Scientist: The target is a bacterial HAD family acid phosphatase: MHKAVIFDIDGTLADSRHRLQYIEQQPKQWDKFFSESLKDRYIPAVYNEYKKHKKAGNKIMILTGRPEVQRTITEEWLYKKDIRYDELYMCPNKLTNTPQHEVKEAVILSLILQYKLIAAYDDNELMKPIYNRLNIPFFLVQNNKIKE

The starting antibody Fv, numbered sequentially along each of its heavy (HC) and light (LC) chains, is: VH: QVQLQQSDAELVKPGASVKISCKASGYTFTSFSMHWAKQKPEQGLEWIGYISPQTGDTKYNEKFKGKATLTADKSSSTAYMQLNSLTSEDSAVYFCKRSLFDHWGQGTTLTVSS VL: DIQMTQSPASLSVSVGETVTITCRASENIGNLLAWYQQKQGKSPQLLVYAADDLGDGVPSRFSGSGSGTQYSLKINSLQSEDFGSYYCQHNYNGVSTFGGGTRLEIK

In silico complex, binder last:
């Protein structure tokens, strides 16, 4: 089986903090909040890990809680940042009220049948027990830095 | 190499339905949105809609709701567009395209003729 | 629906000239705008995405600019292979619209 790594987007590859201002104001500017995701900066510590794995020939899996309604802008952002992924998994629109770690676990269980998952990067602490049970090395991202 | 191979030209009668296929190769079919566009002679491009092959989620241009139905078959890496209740206004070249990654199918010419 | 107004509809120019094509969106589209070139009988090809980023392999004489509702494609020092049709497209929030197109012809 090919070796593969998993990256989350928000808070992991992408810094979304600059656009919070659009939903902290009244009236909330949801359209601008979503459109501003194209301008997210990448998080350098995580981007460096992506580049290392890409150079090593590992498959790049993007696993995000972003809903399918945001797929086009998400694909555009990944292209703009020159992030070349092998697979992109997004949250089905009908499951946006389901806890994201549960939606992601279903995808991970499918991926382990096809790939040897050697690393995972996410800012959501609720992912840690999931990766631990599956013996997948998990790297928590906090404050734009990778923790172990 | 990324390739999008569309089905052959169709000549059909008014009132019929047609299903145009777009077979993807050279990439993971389920990980990129598939878009469809219409181009009539001497007219510009019109966006029809997209499908996520991962989830089956779709979004349509309002003009094409009821006219077009987008589906995807993961096992064959093929996207489909069905056009219903055809009229002469549906005569056009139809393209599939992968998202923004500059990969378009070759186009499928549809002629609706009595 | 977001309307895209592209101008001019056609333009007759000589090799070596500089050309500017514009698109106006009826509302702010957040730089989610692409430009395509289409040769007669061929599929469109990407020139610019995200308003101002060049697609892979696109010559540097092409450039995109703009923000909000106003966007432009500029072709410096036009070459003979640049003649054809040009389209803008927005991809705002899962919905898309093409501009009306610009036919660029040799003078």
């Amino acid at each position: 089986m090919h070796k593969a790594v998993i990256f989350d987007i928000d808070g992991t590859l992408a810094d979304s903090r600059h656009r919070l201002q659009y939903i902290e104001q009244q009236p909330k500017q949801w359209d601008k909040f979503f459109s501003e995701s194209l301008k997210d900066r990448y998080i350098p510590a995580v981007y460096n890990e992506y580049k290392k794995h890409k150079k090593a020939g590992n498959k790049i899996m993007i696993l995000t809680g972003r809903p399918e309604v945001q797929r086009t802008i998400t694909e555009e952002w990944l292209y703009k940042k020159d992030i070349r992924y092998d697979e992109l998994y997004m949250c089905p629109n009908k499951l946006t009220n389901t806890p994201q770690h549960e939606v992601k676990e279903a995808v991970i269980l499918s991926l382990i049948l096809q790939y040897k998952l050697i690393a995972a990067y996410d800012d959501n602490e609720l992912m840690k027990p999931i990766y631990n049970r599956l013996n997948i090395p998990f790297f928590l991202v906090q404050n734009n830095k990778i923790k172990e | 190499q990324v390739q999008l191979q569309q089905s052959d030209a169709e000549l059909v009668k008014p009132g019929a339905s047609v299903k145009i296929s777009c077979k993807a190769s050279g990439y993971t079919f389920t990980s990129f949105s598939m878009h469809w566009a219409k181009q009539k002679p001497e007219q510009g491009l019109e966006w029809i809609g997209y499908i996520s092959p991962q989830t089956g989620d779709t979004k349509y241009n309002e003009k094409f709701k009821g006219k077009a139905t987008l589906t995807a078959d993961k096992s064959s890496s093929t996207a489909y567009m069905q056009l219903n209740s055809l009229t002469s206004e549906d005569s056009a070249v139809y393209f599939c395209k992968r998202s923004l990654f500059d990969h378009w199918g070759q186009g499928t010419t549809l002629t609706v003729s009595s | 629906d977001i309307q895209m107004t592209q101008s001019p509809a056609s333009l007759s120019v000589s090799v070596g000239e500089t050309v500017t094509i514009t698109c106006r969106a009826s509302e702010n589209i957040g730089n989610l705008l692409a430009w395509y070139q289409q040769k007669q009988g061929k599929s469109p090809q990407l020139l610019v995405y995200a308003a101002d980023d060049l697609g892979d392999g696109v010559p540097s004489r092409f450039s995109g600019s703009g923000s909000g509702t106003q966007y432009s494609l500029k072709i410096n020092s036009l070459q003979s292979e640049d003649f054809g049709s040009y389209y803008c497209q927005h991809n705002y929030n899962g919905v898309s619209t093409f501009g009306g197109g610009t036919r660029l012809e040799i003078k």

Colleague: Every structure and outcome here is a prediction, with no measurement behind it.

Scientist: For the first round, classify HC S31A + LC Y92L: affinity-enhancing, affinity-reducing or neutral?

Colleague: Strongly affinity-reducing, as predicted. HC Ser31 hydrogen-bonds to the target's Leu88 backbone, and LC Tyr92 rests against target Ser35. Alanine lacks serine's hydroxyl, which may matter, but the variant has no reliable pose and neither change is isolated.

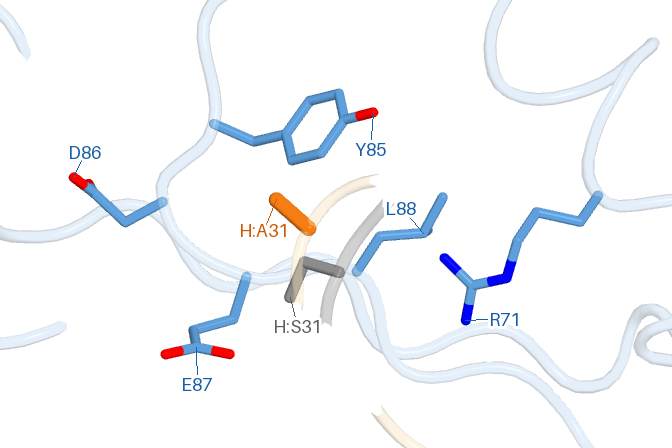
HC S31A near target Arg71, Glu87 and Leu88, with the old side chain gray, the new one orange and target residues blue. Only one of the repeated predictions is pictured each time, with dashes for its possible hydrogen bonds; only those that persist from model to model count as bonds in the text.

Scientist: Does HC T55M + LC Y92F cost us any binding?

Colleague: Yes, the predicted loss is large. HC Thr55 hydrogen-bonds to target Glu68 and lies against Pro92. Both changes remove a hydroxyl, and methionine adds length, but no trustworthy complex shows which matters.

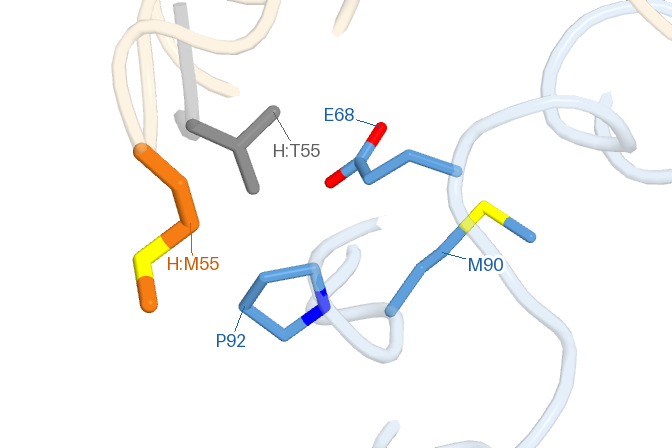
HC T55M beside target Glu68, Met90 and Pro92.

Scientist: Is HC S33I + LC Y92M favourable or unfavourable?

Colleague: Very unfavourable in the prediction, with no dependable pose. HC Ser33 hydrogen-bonds to target Glu75 through both backbone and side chain. Isoleucine would put a hydrocarbon beside that carboxylate, though losing the LC Tyr92 ring could also contribute.

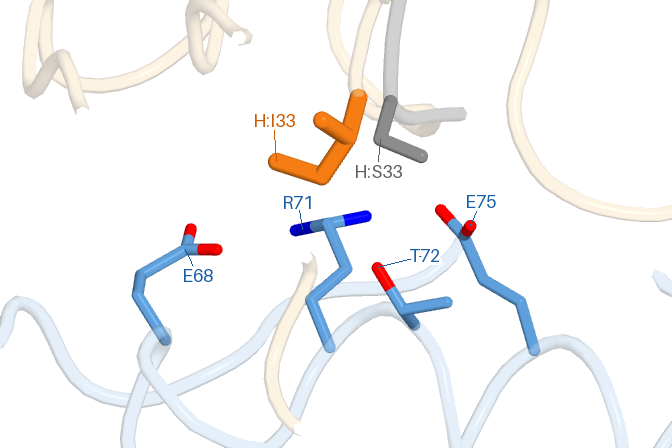
HC S33I, laid onto the parent's pose, near target Arg71 and Glu75.

Scientist: How would you classify HC T28D + LC G94I?

Colleague: Sharply affinity-reducing, by prediction. HC Thr28 hydrogen-bonds to the target's Asp86 backbone and touches Glu87, so aspartate might be repelled. LC Gly94 only grazes target Val69, and isoleucine could crowd or strain its loop. The pose is too uncertain to tell.

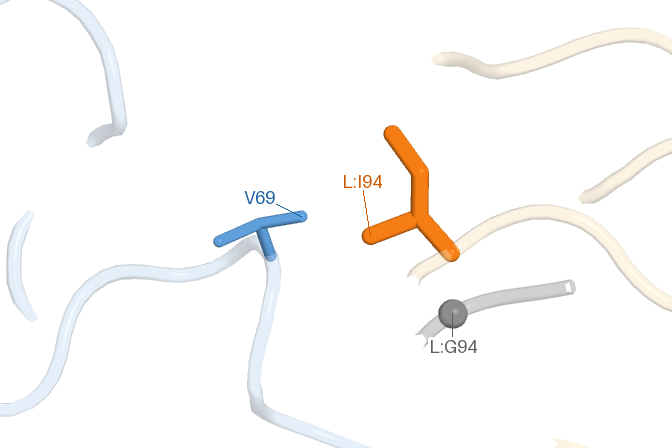
LC G94I near target Val69.

Scientist: Is there a binding cost to HC T28S + HC S31D?

Colleague: Yes, a heavy predicted cost, and no convincing pose. Serine keeps the hydroxyl of HC Thr28 but drops its methyl. Aspartate at HC 31 would bring negative charge toward target Glu87, a plausible but untested explanation.

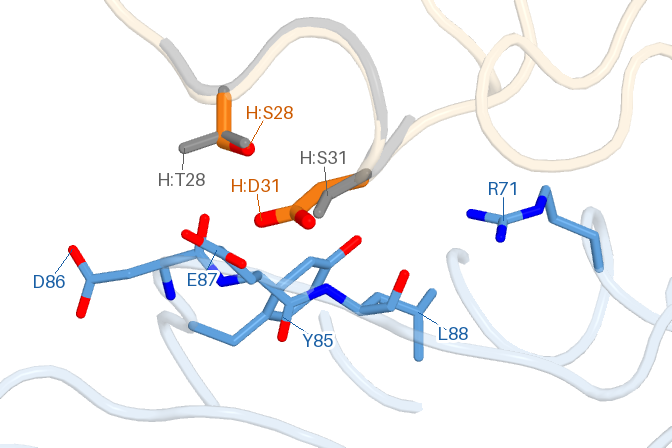
HC T28S + HC S31D, laid onto the parent's pose, near target Asp86, Glu87 and Leu88.

Scientist: State whether LC N31D + LC L32P is favourable or unfavourable.

Colleague: Favourable in the prediction, so this becomes the parent sequence. LC Asn31 only brushes target Leu38, whereas aspartate forms a salt bridge with Lys39. Proline gives up LC Leu32's packing against target Ser35, Leu38 and Ile73 for lighter contact. The charge pair may outweigh that loss.

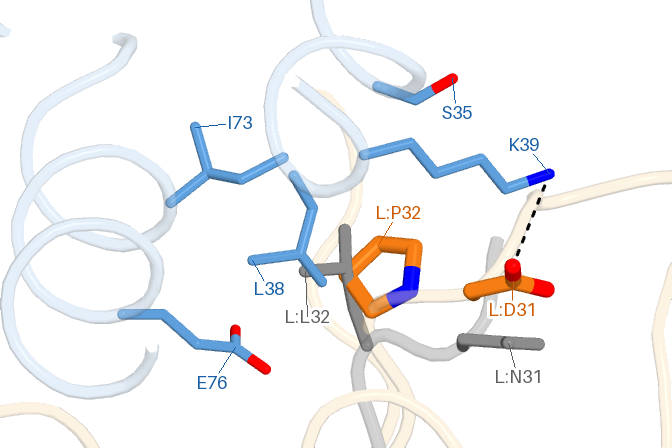
LC N31D + LC L32P near target Leu38, Lys39 and Ile73.

Scientist: Which class does HC S52V + LC Y92L fall into?

Colleague: Affinity-reducing, by a wide predicted margin. HC Ser52 hydrogen-bonds to target Glu68 and Arg71, while valine merely sits against them. Leucine hardly reaches target Asp31 and Ser35, where LC Tyr92 packs. HC Tyr50 also loses its bond to the Glu68 backbone, so the damage seems to spread.

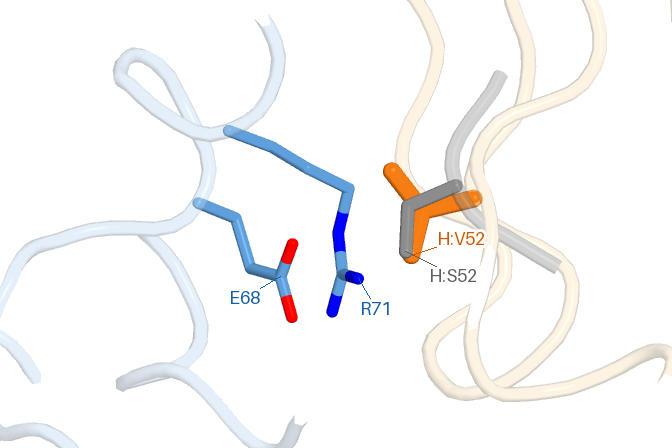
HC S52V beside target Glu68 and Arg71.

Scientist: Do we give up binding with HC T30V + HC Q54E?

Colleague: Yes, a great deal is predicted lost, with no reliable pose. HC Thr30 just skims target Arg71, but HC Gln54 hydrogen-bonds to Arg71 and the Met90 backbone and lies against Tyr89. Glutamate might suit an arginine, yet it cannot donate a hydrogen bond as the amide can. That may be the problem.

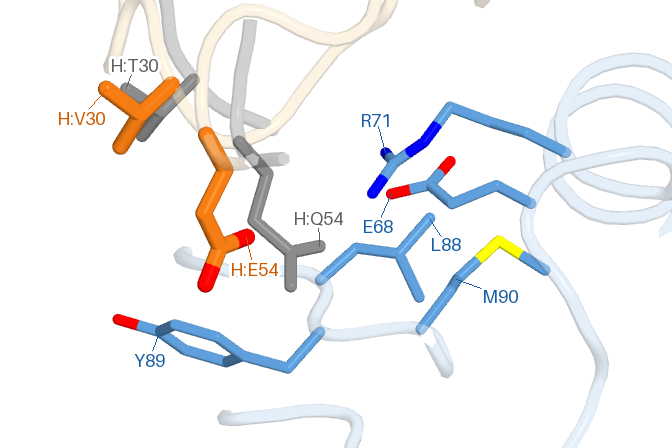
HC T30V + HC Q54E, laid onto the parent's pose, near target Arg71, Tyr89 and Met90.

Scientist: Is HC S99F + LC Y92R favourable or unfavourable?

Colleague: Highly unfavourable, as modelled. Phenylalanine touches target Thr72, Glu75 and Glu76 but forfeits HC Ser99's hydrogen bond to Glu75. Arginine at LC 92 keeps contact with target Asp31, without a salt bridge, and loses Ser35. Extra bulk apparently cannot make up for these losses.

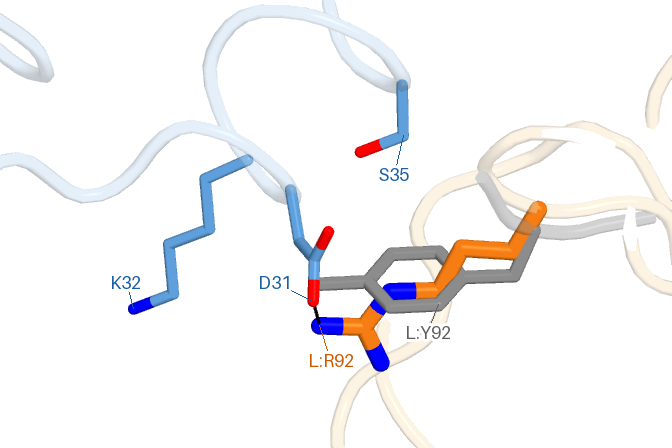
LC Y92R near target Asp31, Lys32 and Ser35.

Scientist: Classify HC T55K + LC D56Q.

Colleague: Strongly affinity-reducing in the prediction, with no credible pose. HC Thr55 bonds to target Glu68, and LC Asp56 to target Tyr79. Lysine looks complementary to Glu68, but like methionine it may be too long for the spot. Removing the LC charge could matter too.

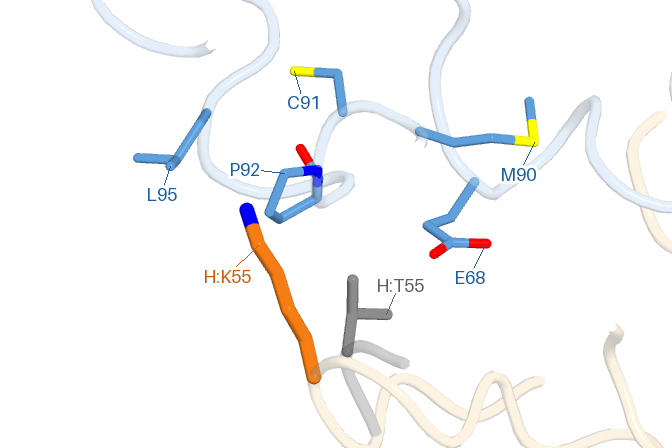
HC T55K, laid onto the parent's pose, near target Glu68 and Pro92.

Scientist: Does HC S31H + HC S52Y cost us anything?

Colleague: Yes, predicted binding falls steeply. These serines hydrogen-bond to the target's Leu88 backbone and to its Glu68 and Arg71, respectively. Rings probably cannot fit the same geometry, though no firm pose confirms it.

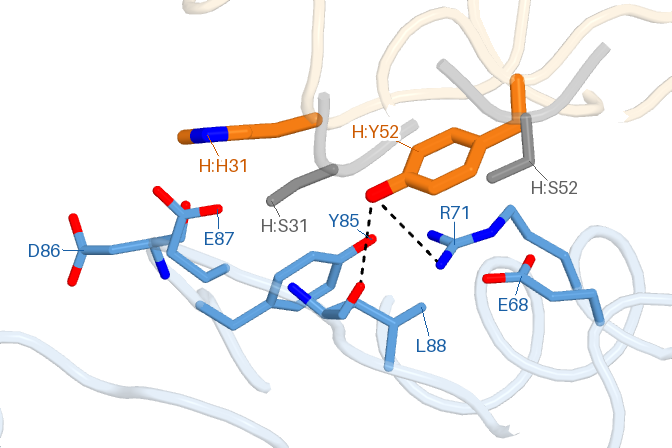
HC S31H + HC S52Y near target Glu68, Arg71, Glu87 and Leu88.

Scientist: State whether HC D57T + HC F101Y is favourable or unfavourable.

Colleague: Favourable, by prediction, and both carry forward. HC Asp57 bonds to the target's Asn93 backbone but sits close to the like-charged Glu68. Threonine drops both the bond and the charge. Tyrosine keeps HC Phe101's contact with target Tyr79 and adds a hydrogen bond to Glu76. Either could explain the gain, which comes despite HC Tyr50 and Thr55 losing bonds to Glu68.

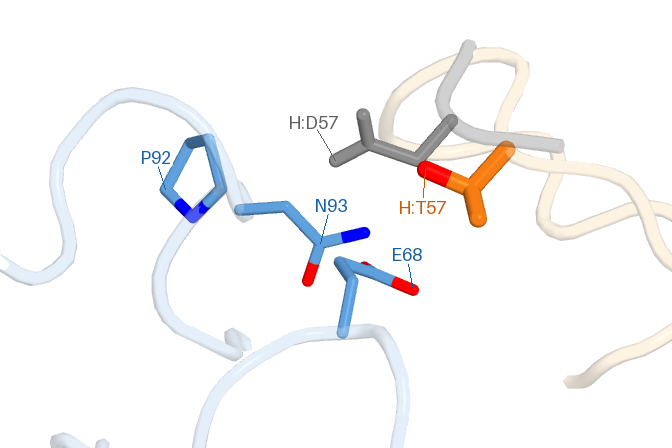
HC D57T near target Glu68, Pro92 and Asn93.

Scientist: How do you classify LC P32R + LC Y49M?

Colleague: Affinity-enhancing, as predicted, making this the parent sequence. LC Pro32 here rests on target Leu38. Arginine's long stem covers Leu38 and Ile73, while its tip forms a salt bridge with Glu76. At framework position LC 49, methionine extends tyrosine's contact with target Tyr79 to Glu76 and Lys80. LC Asp56 also gains a salt bridge with target Arg84, although HC Ser31 loses a backbone bond to Arg71. The credit cannot be divided between the changes.

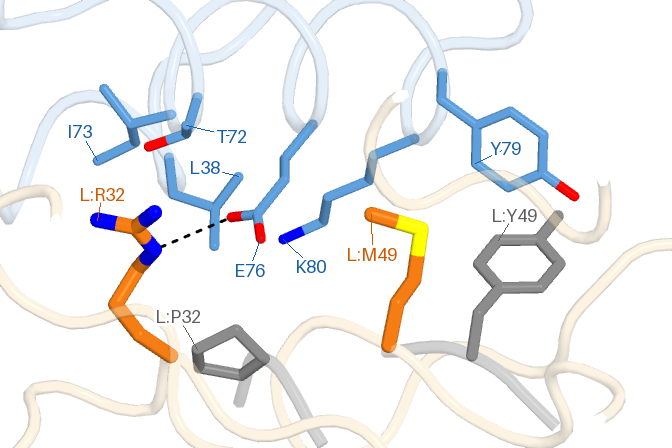
LC P32R + LC Y49M near target Leu38, Ile73, Glu76, Tyr79 and Lys80.

Scientist: Is any binding lost with LC A50P + LC D53G?

Colleague: Yes, there is a clear predicted loss, though smaller than the earlier ones. Proline presses against target Lys80, which LC Ala50 only grazes. Glycine, however, loses LC Asp53's packing and salt bridge with that lysine, the likelier cause.

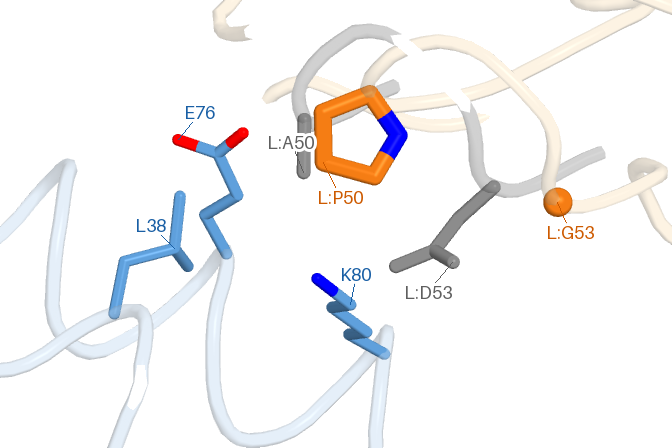
LC A50P + LC D53G near target Leu38, Glu76 and Lys80.

Scientist: Is HC Y101D + LC R32A favourable or unfavourable?

Colleague: Very unfavourable in the prediction, with no dependable pose. Aspartate removes the ring that meets target Tyr79, and alanine removes the arginine spanning Leu38, Ile73 and Glu76. Earlier parents manage without that arginine, so an acid at HC 101, near target Glu75 and Glu76, is a reasonable suspect.

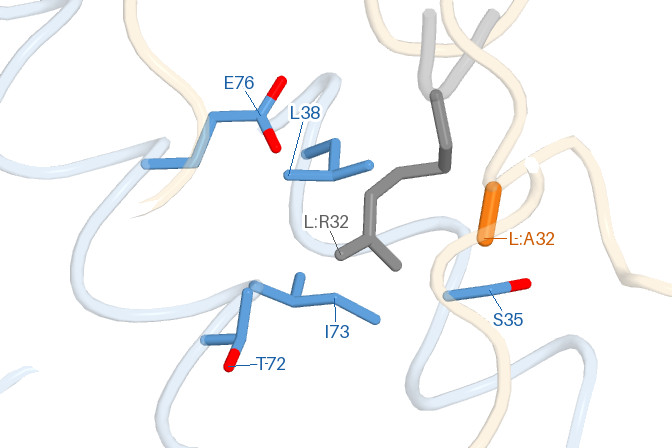
LC R32A near target Leu38, Ile73 and Glu76.

Scientist: Which design is best overall?

Colleague: The one carrying HC D57T + HC F101Y + LC N31D + LC L32R + LC Y49M. It is predicted to bind far better than the start, with a confident interface: VH: QVQLQQSDAELVKPGASVKISCKASGYTFTSFSMHWAKQKPEQGLEWIGYISPQTGTTKYNEKFKGKATLTADKSSSTAYMQLNSLTSEDSAVYFCKRSLYDHWGQGTTLTVSS VL: DIQMTQSPASLSVSVGETVTITCRASENIGDRLAWYQQKQGKSPQLLVMAADDLGDGVPSRFSGSGSGTQYSLKINSLQSEDFGSYYCQHNYNGVSTFGGGTRLEIK

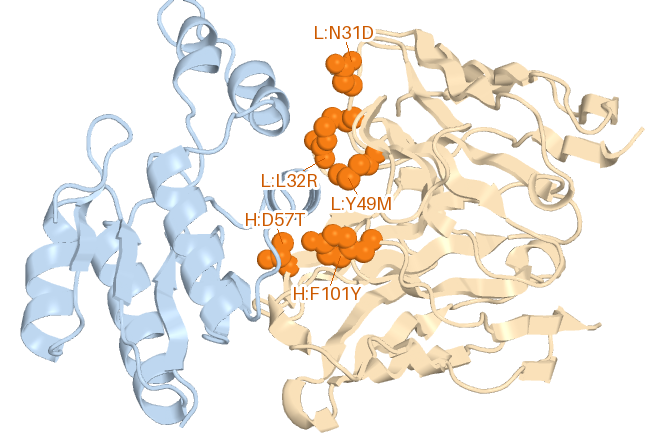
The final complex, with the target pale blue, the binder pale orange and side chains that differ from the start as orange spheres.

Scientist: What does this target want from a binder?

Colleague: The predictions favour compact hydroxyl side chains across the HC loops: Thr28 and Ser31 for the target's Asp86 and Leu88 backbone, Ser33 and Ser99 for its Glu75, Ser52 for Glu68 and Arg71, and Thr55 for Glu68. HC Gln54 supplies an amide for target Arg71 and Met90, HC 57 seems better uncharged, and HC 101 suits an aromatic ring against target Tyr79.

On the LC, they favour complementary charges: Arg32 for target Glu76, Asp53 for Lys80 and Asp56 for Arg84. Flexible LC Met49 lies along the same target helix as Tyr79 and Lys80. The bonds from LC Asp31 to target Lys39 and HC Tyr101 to target Glu76 are less certain, as neither persists in the final model.

They argue against bulky or nonpolar replacements for the small HC hydrogen-bonders, and against acids facing the target's acidic patches. Keeping LC Tyr92 also looks prudent, although it is only ever replaced alongside an HC change. Since every round pairs two changes, these single-position preferences remain inferences.